# Substitutions in a minibinder against a Marseillevirus HEPN domain-containing protein

The target is a HEPN domain-containing protein from an unclassified Marseillevirus, and the sequence shown may be one domain of it. The binder is an 83-residue minibinder. All structures and binding effects described here are computed predictions, not measurements.

Target sequence: MSEEFLKAAENVQKILDALRHRKENYEKDIPQKEASKMFELSIALNVAKKFLLEHKVKETTFTLMKYNVTAQNINSLVEKEKRPQVSRNYKELSDWLISRNFS

Starting binder sequence: MDLLERLEELLKKADDGEADVIDPAIFQIRKAGDDEEERARIAREMLKLLREQGGGVFPIFRELATALEEFLDDYDRRRRRRR

Backbone model:
Amino acid sequence: MSEEFLKAAENVQKILDALRHRKENYEKDIPQKEASKMFELSIALNVAKKFLLEHKVKETTFTLMKYNVTAQNINSLVEKEKRPQVSRNYKELSDWLISRNFS
Amino acid sequence: MDLLERLEELLKKADDGEADVIDPAIFQIRKAGDDEEERARIAREMLKLLREQGGGVFPIFRELATALEEFLDDYDRRRRRRR
Repeated sequence: MSEEFLKAAENVQKILDALRHRKENYEKDIPQKEASKMFELSIALNVAKKFLLEHKVKETTFTLMKYNVTAQNINSLVEKEKRPQVSRNYKELSDWLISRNFS
Repeated sequence: MDLLERLEELLKKADDGEADVIDPAIFQIRKAGDDEEERARIAREMLKLLREQGGGVFPIFRELATALEEFLDDYDRRRRRRR
């Protein structure tokens, strides 16, 4: 049980890492609107991670849905080479959340 | 203390997850440079997002919101006194 929540939280953290990696390598090339969206997604992902560590599945799912945290929105902001990893992390998280909500 | 300096102090005490929020905030303010009107516009947007996504329930997000609020209060007060 706890291991599953830690794995889900790790998937969220890897998405956050991809967003941070974009900033660290291309800081001067990031437009203001993209920086604002990164800020928005980072808040939502950080809140979701905290709910996962507290074992709050419904709150995690609600947070992701309410703030439109989707693979497409994340991948619009990360580097091309990170997108396959982000998509895998998001799919694993999403599939796990679905299974937990219907168990 | 200048807004950017205050945000950098918050970053020093942030854990990795919290830093993922503070770093983009610093980045946005830094890109505005010395344009206080643009800093104020950005700060208002950040504050709206912080209030919508957690209401300041996380300690570090509350400190970030407070820094933004105080900057905006000072900016708005100075703007009203301009002649």

The target's site is mostly helical. Hydrophobic Met38, Phe39 and Ile43 lie amid polar residues such as Gln32, Ser36, Glu40 and Asn46, with Leu16, Leu19 and Arg20 on a neighbouring helix. The binder meets this surface mainly through helices 2 and 3. Each mutant is made from, and compared with, the best design so far.

## P24I

P24I, in binder helix 2, is expected to enhance affinity greatly. Pro24 touches target Phe39, whereas isoleucine reaches both Phe39 and Met38. The branched side chain probably covers more hydrophobic surface, outweighing the loss of a hydrogen bond from the binder's Asp20 backbone to target Ser42. Ile24 is carried forward.

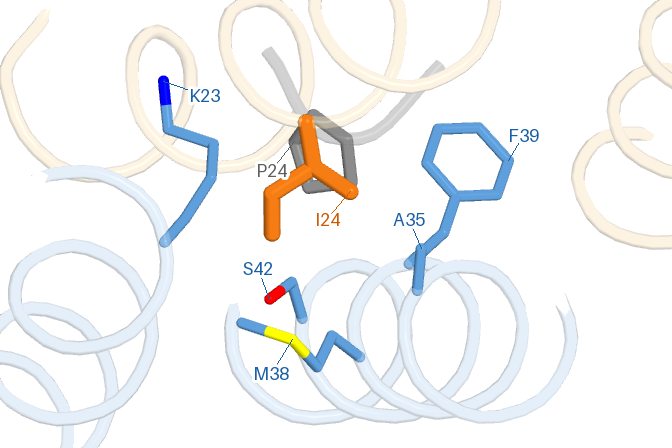
P24I beside target Met38 and Phe39, with the old side chain in gray, the new one in orange and target residues in blue. Only one of the repeated predictions is pictured each time, with dashes for its possible hydrogen bonds; the discussion ignores those that don't recur across predictions.

## L50H

In helix 3, L50H is expected to reduce affinity sharply. Binder Leu50 rests against target Phe39 and Ile43, but histidine only grazes Ile43. Its flat, polar ring seems a poor match for this nonpolar patch, and leucine stays.

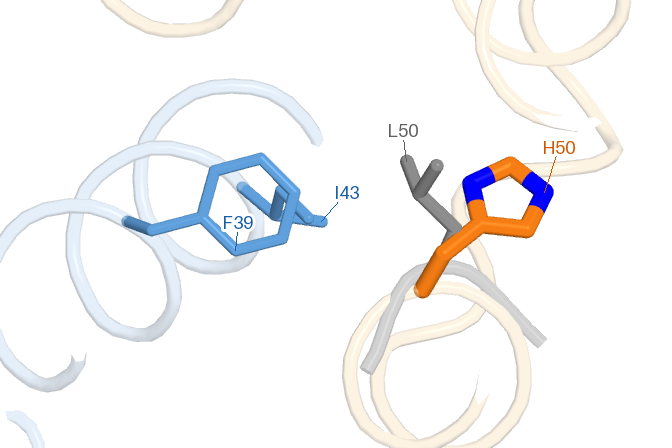
L50H with target Phe39 and Ile43.

## L50E

A large drop in affinity is also expected for L50E. Glutamate loses target Phe39 and hardly reaches Ile43. Elsewhere, binder Glu18 trades its backbone hydrogen bond to target Asn46 for a salt bridge with Lys50, which apparently cannot offset the lost packing. The mutant is set aside.

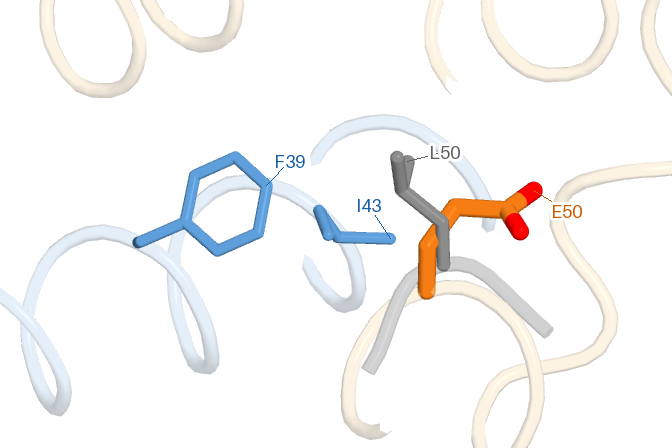
L50E next to target Phe39 and Ile43.

## L49Q

L49Q, in helix 3, is expected to leave affinity about the same. Binder Leu49 contacts target Phe39 and Glu40, while glutamine keeps Phe39 and hydrogen-bonds to Ser36. Polar bonding may compensate for reduced packing here. Leucine is retained.

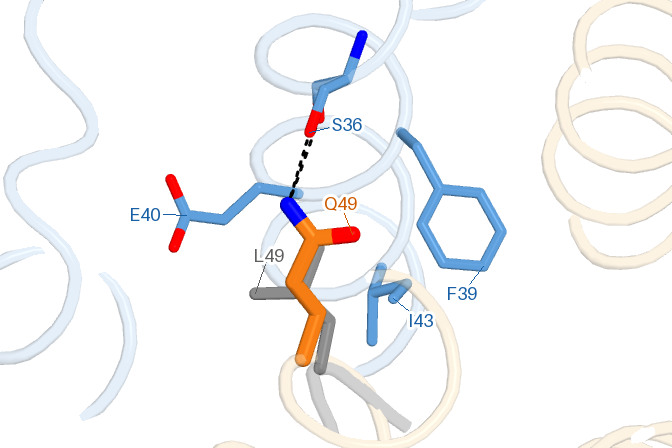
L49Q among target Ser36, Phe39, Glu40 and Ile43.

## Q53A

Little change in affinity is expected from Q53A, also in helix 3. Like binder Gln53, alanine touches target Ile43 and Tyr67, and its backbone hydrogen-bonds to Tyr67. A short side chain thus appears sufficient, but the substitution is not adopted.

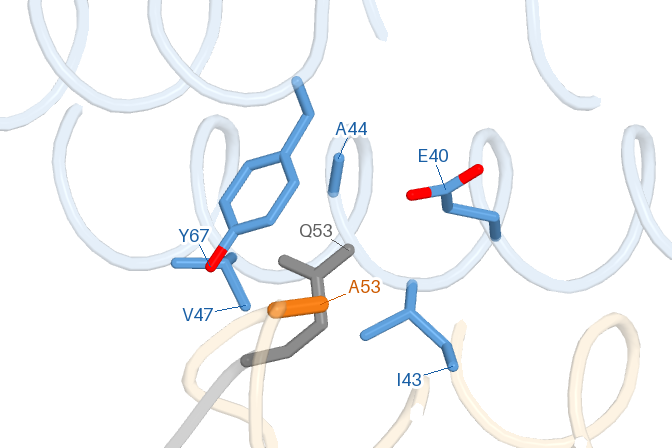
Q53A near target Glu40, Ile43 and Tyr67.

## Q28R

The helix 2 substitution Q28R is expected to enhance affinity. Binder Gln28 hydrogen-bonds to target Gln32 and touches Ala35. Arginine preserves these interactions, adds a bond from its backbone to Gln32 and extends to Ser36, while binder Asp23 gains a salt bridge with target Lys23. The longer side chain plausibly covers more of this polar edge. This mutant becomes the best design so far.

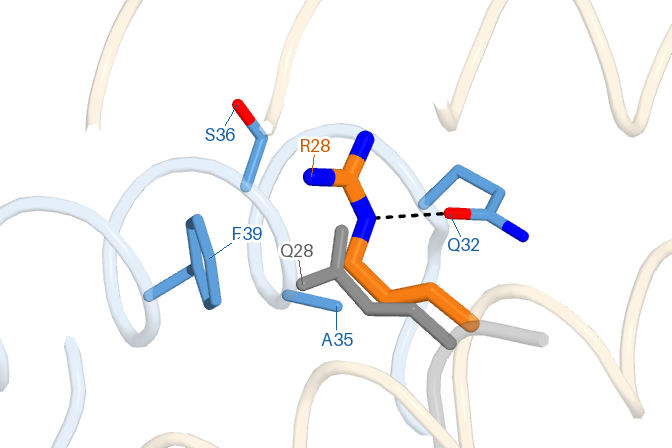
Q28R alongside target Gln32, Ala35 and Ser36.

## L50Y

L50Y is expected to reduce affinity. Tyrosine gives up leucine's contact with target Phe39 and merely brushes Ile43, and binder Phe27 loses target Lys23. A larger aromatic group does not seem to reproduce leucine's fit, so Leu50 remains.

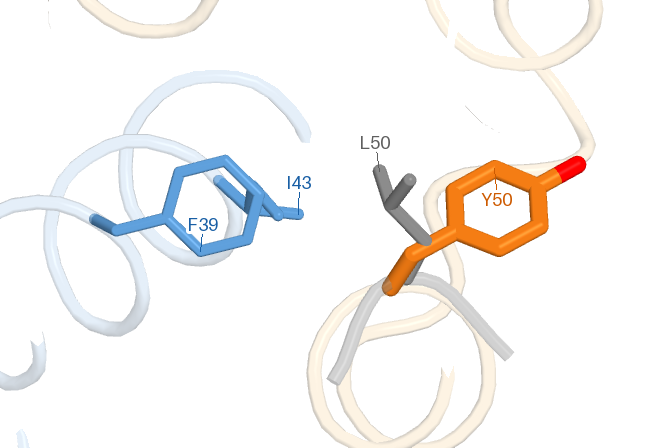
L50Y with target Phe39 and Ile43.

## G17F

For G17F, in helix 2, affinity is expected to fall steeply. The binder's Gly17 backbone hydrogen-bonds to target Asn46. Phenylalanine contacts target Lys49 instead, and the bonds from binder Glu18 to Asn46 and from binder Gln53 to target Glu40 also disappear. The rigid ring may push this stretch of backbone away from Asn46. Glycine is kept.

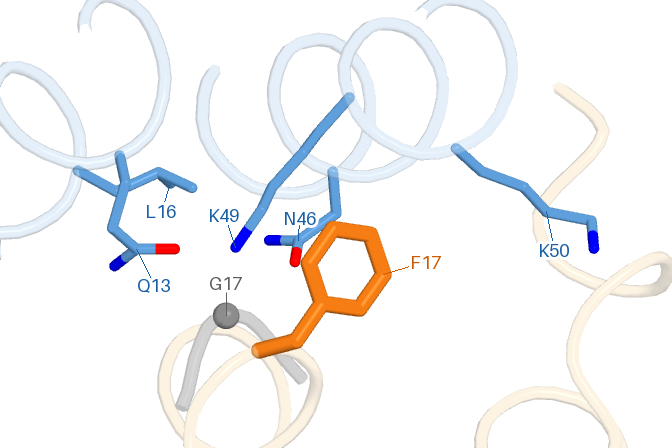
G17F near target Asn46 and Lys49.

## A25L

A25L, in helix 2, is expected to reduce affinity substantially. Alanine and leucine both make only marginal contact with target Phe39, so local contacts do not explain the result. Several interactions shift elsewhere, including the loss of binder Asp23 and Phe27 contacts with target Lys23, which suggests that the added bulk disturbs how the helix sits. Ala25 stays.

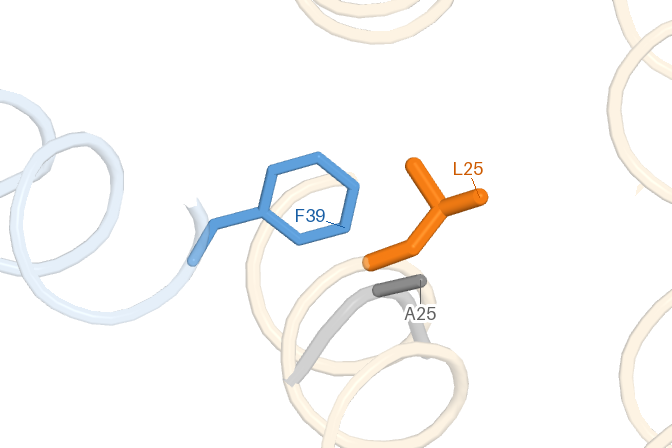
A25L beside target Phe39.

## E45L

Lower affinity is expected for E45L, in helix 3. Binder Glu45 hydrogen-bonds to target Ser36, whereas leucine finds no lasting partner, and binder Gln53 loses its bond to target Glu40. This position probably needs a polar group to reach the serine. Glutamate is retained.

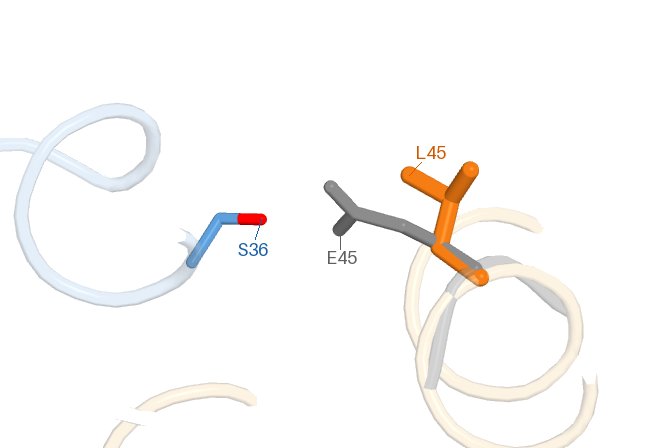
E45L with target Ser36.

## L50W

L50W is expected to reduce affinity by a wide margin. Tryptophan loses target Phe39 and scarcely meets Ile43, and binder Glu18 loses its backbone bond to target Asn46. Histidine, glutamate, tyrosine and tryptophan all forfeit the same packing, suggesting that leucine's shape matters as well as its hydrophobicity. The mutant is discarded.

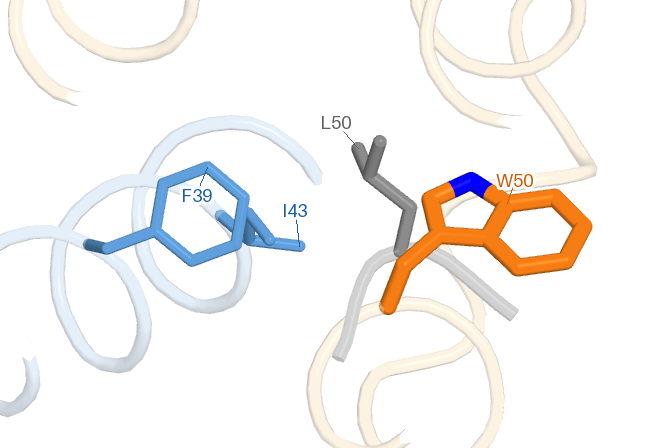
L50W next to target Phe39 and Ile43.

## E52V

With E52V, in helix 3, affinity is expected to hold roughly steady. The binder's Glu52 backbone hydrogen-bonds to target Tyr67, while valine touches target Lys66 instead. Binder Gln53 again loses its bond to target Glu40, so that bond seems dispensable. The substitution is not carried forward.

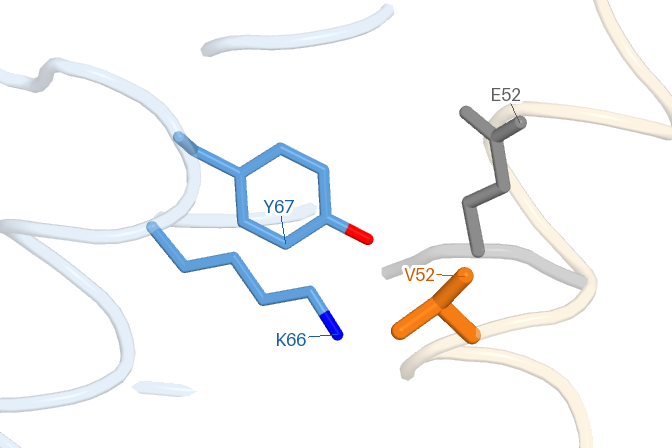
E52V near target Lys66 and Tyr67.

## E18Q

E18Q, in helix 2, is expected to enhance affinity. Both residues hydrogen-bond to target Asn46 through their backbone, so the contacts do not account for the gain. Removing a negative charge may ease burial at the interface. Gln18 joins the best design so far.

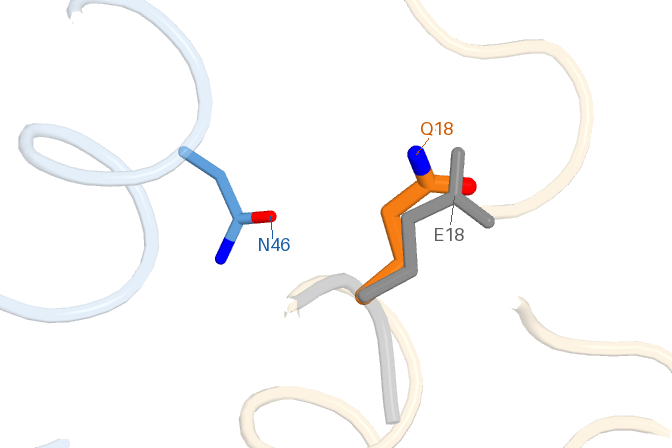
E18Q with target Asn46.

## L49Q in the presence of Arg28 and Gln18

On this background, L49Q is again expected to have little effect on affinity. Glutamine keeps leucine's contacts with target Phe39 and Glu40 and hydrogen-bonds to Ser36 and Glu40. These bonds may only repay the cost of stripping water from the amide. Leu49 remains.

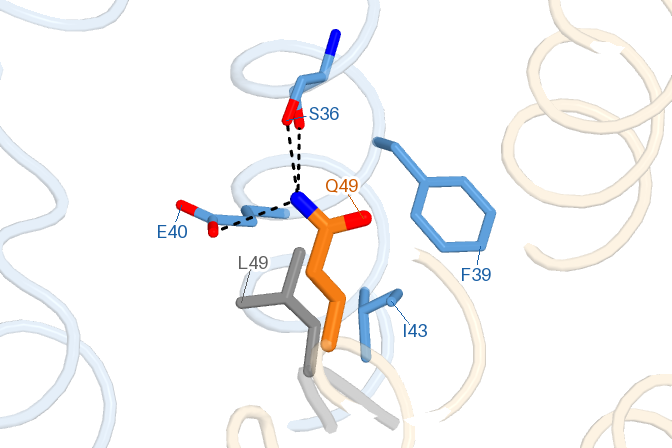
L49Q beside target Ser36, Phe39 and Glu40.

## G17M

No clear change in affinity is expected for G17M. Methionine retains glycine's backbone bond to target Asn46 and contacts Gln13, Leu16, Asn46 and Lys49, although binder Gln18 loses its own bond to Asn46. Unlike phenylalanine, the flexible chain seems to fit without displacing its own backbone. Gly17 is kept.

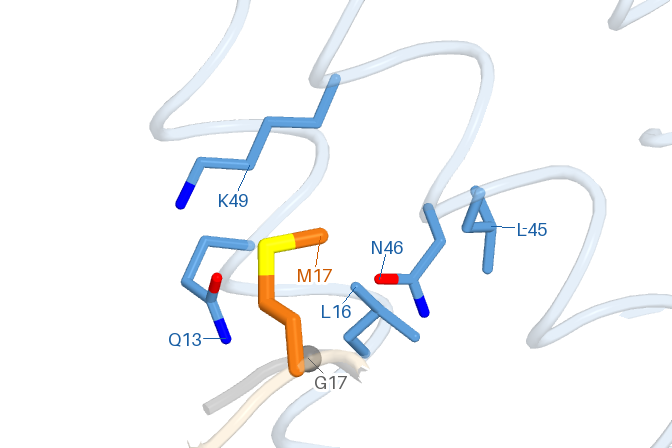
G17M among target Gln13, Leu16, Asn46 and Lys49.

## D20T

D20T, in helix 2, is expected to enhance affinity. Binder Asp20 forms a salt bridge with target Arg20. Threonine still touches Arg20, adds packing against target Leu16 and Leu19, and hydrogen-bonds to the Leu16 backbone. Binder Asp23 takes over the salt bridge as contacts with target Lys23 are lost, and the binder's Gly17 backbone gains a bond to target Gln13. Threonine's methyl and hydroxyl groups probably suit this mixed surface better than a carboxylate. Thr20 is adopted.

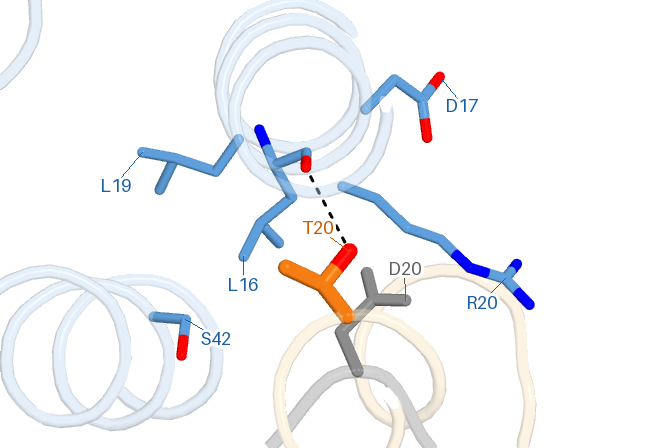
D20T with target Leu16, Leu19 and Arg20.

## The final design

The best design overall combines E18Q, D20T, P24I and Q28R, all in helix 2. It is expected to have much higher affinity than the starting binder, and its interface is predicted with confidence.

Final binder sequence: MDLLERLEELLKKADDGQATVIDIAIFRIRKAGDDEEERARIAREMLKLLREQGGGVFPIFRELATALEEFLDDYDRRRRRRR

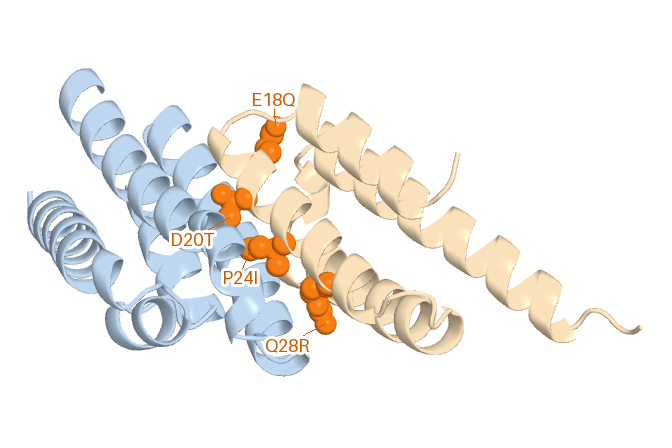
The final complex, with the target in pale blue, the binder in pale orange and side chains that differ from the start as orange spheres.

## What this target wants from a binder

The predictions favor hydrophobic cover around target Phe39, supplied by binder Val21, Ile24, Met46, Leu49, Leu50 and Leu64. Isoleucine at 24 extends this cover to target Met38, and leucine at 50 bridges to target Ile43.

Around that core, they favor polar binder residues matched to their neighbours: threonine at 20 against target Leu16 and Leu19, arginine at 28 along target Gln32 to Ser36, and glutamate at 45 for target Ser36. Neutral glutamine is preferred to glutamate at 18, and glycine or methionine at 17 preserves a backbone bond to target Asn46.

Binder positions 49, 52 and 53 tolerate the substitutions tried. The predictions argue against aromatic or acidic residues at 50, phenylalanine at 17, and leucine at 25 or 45.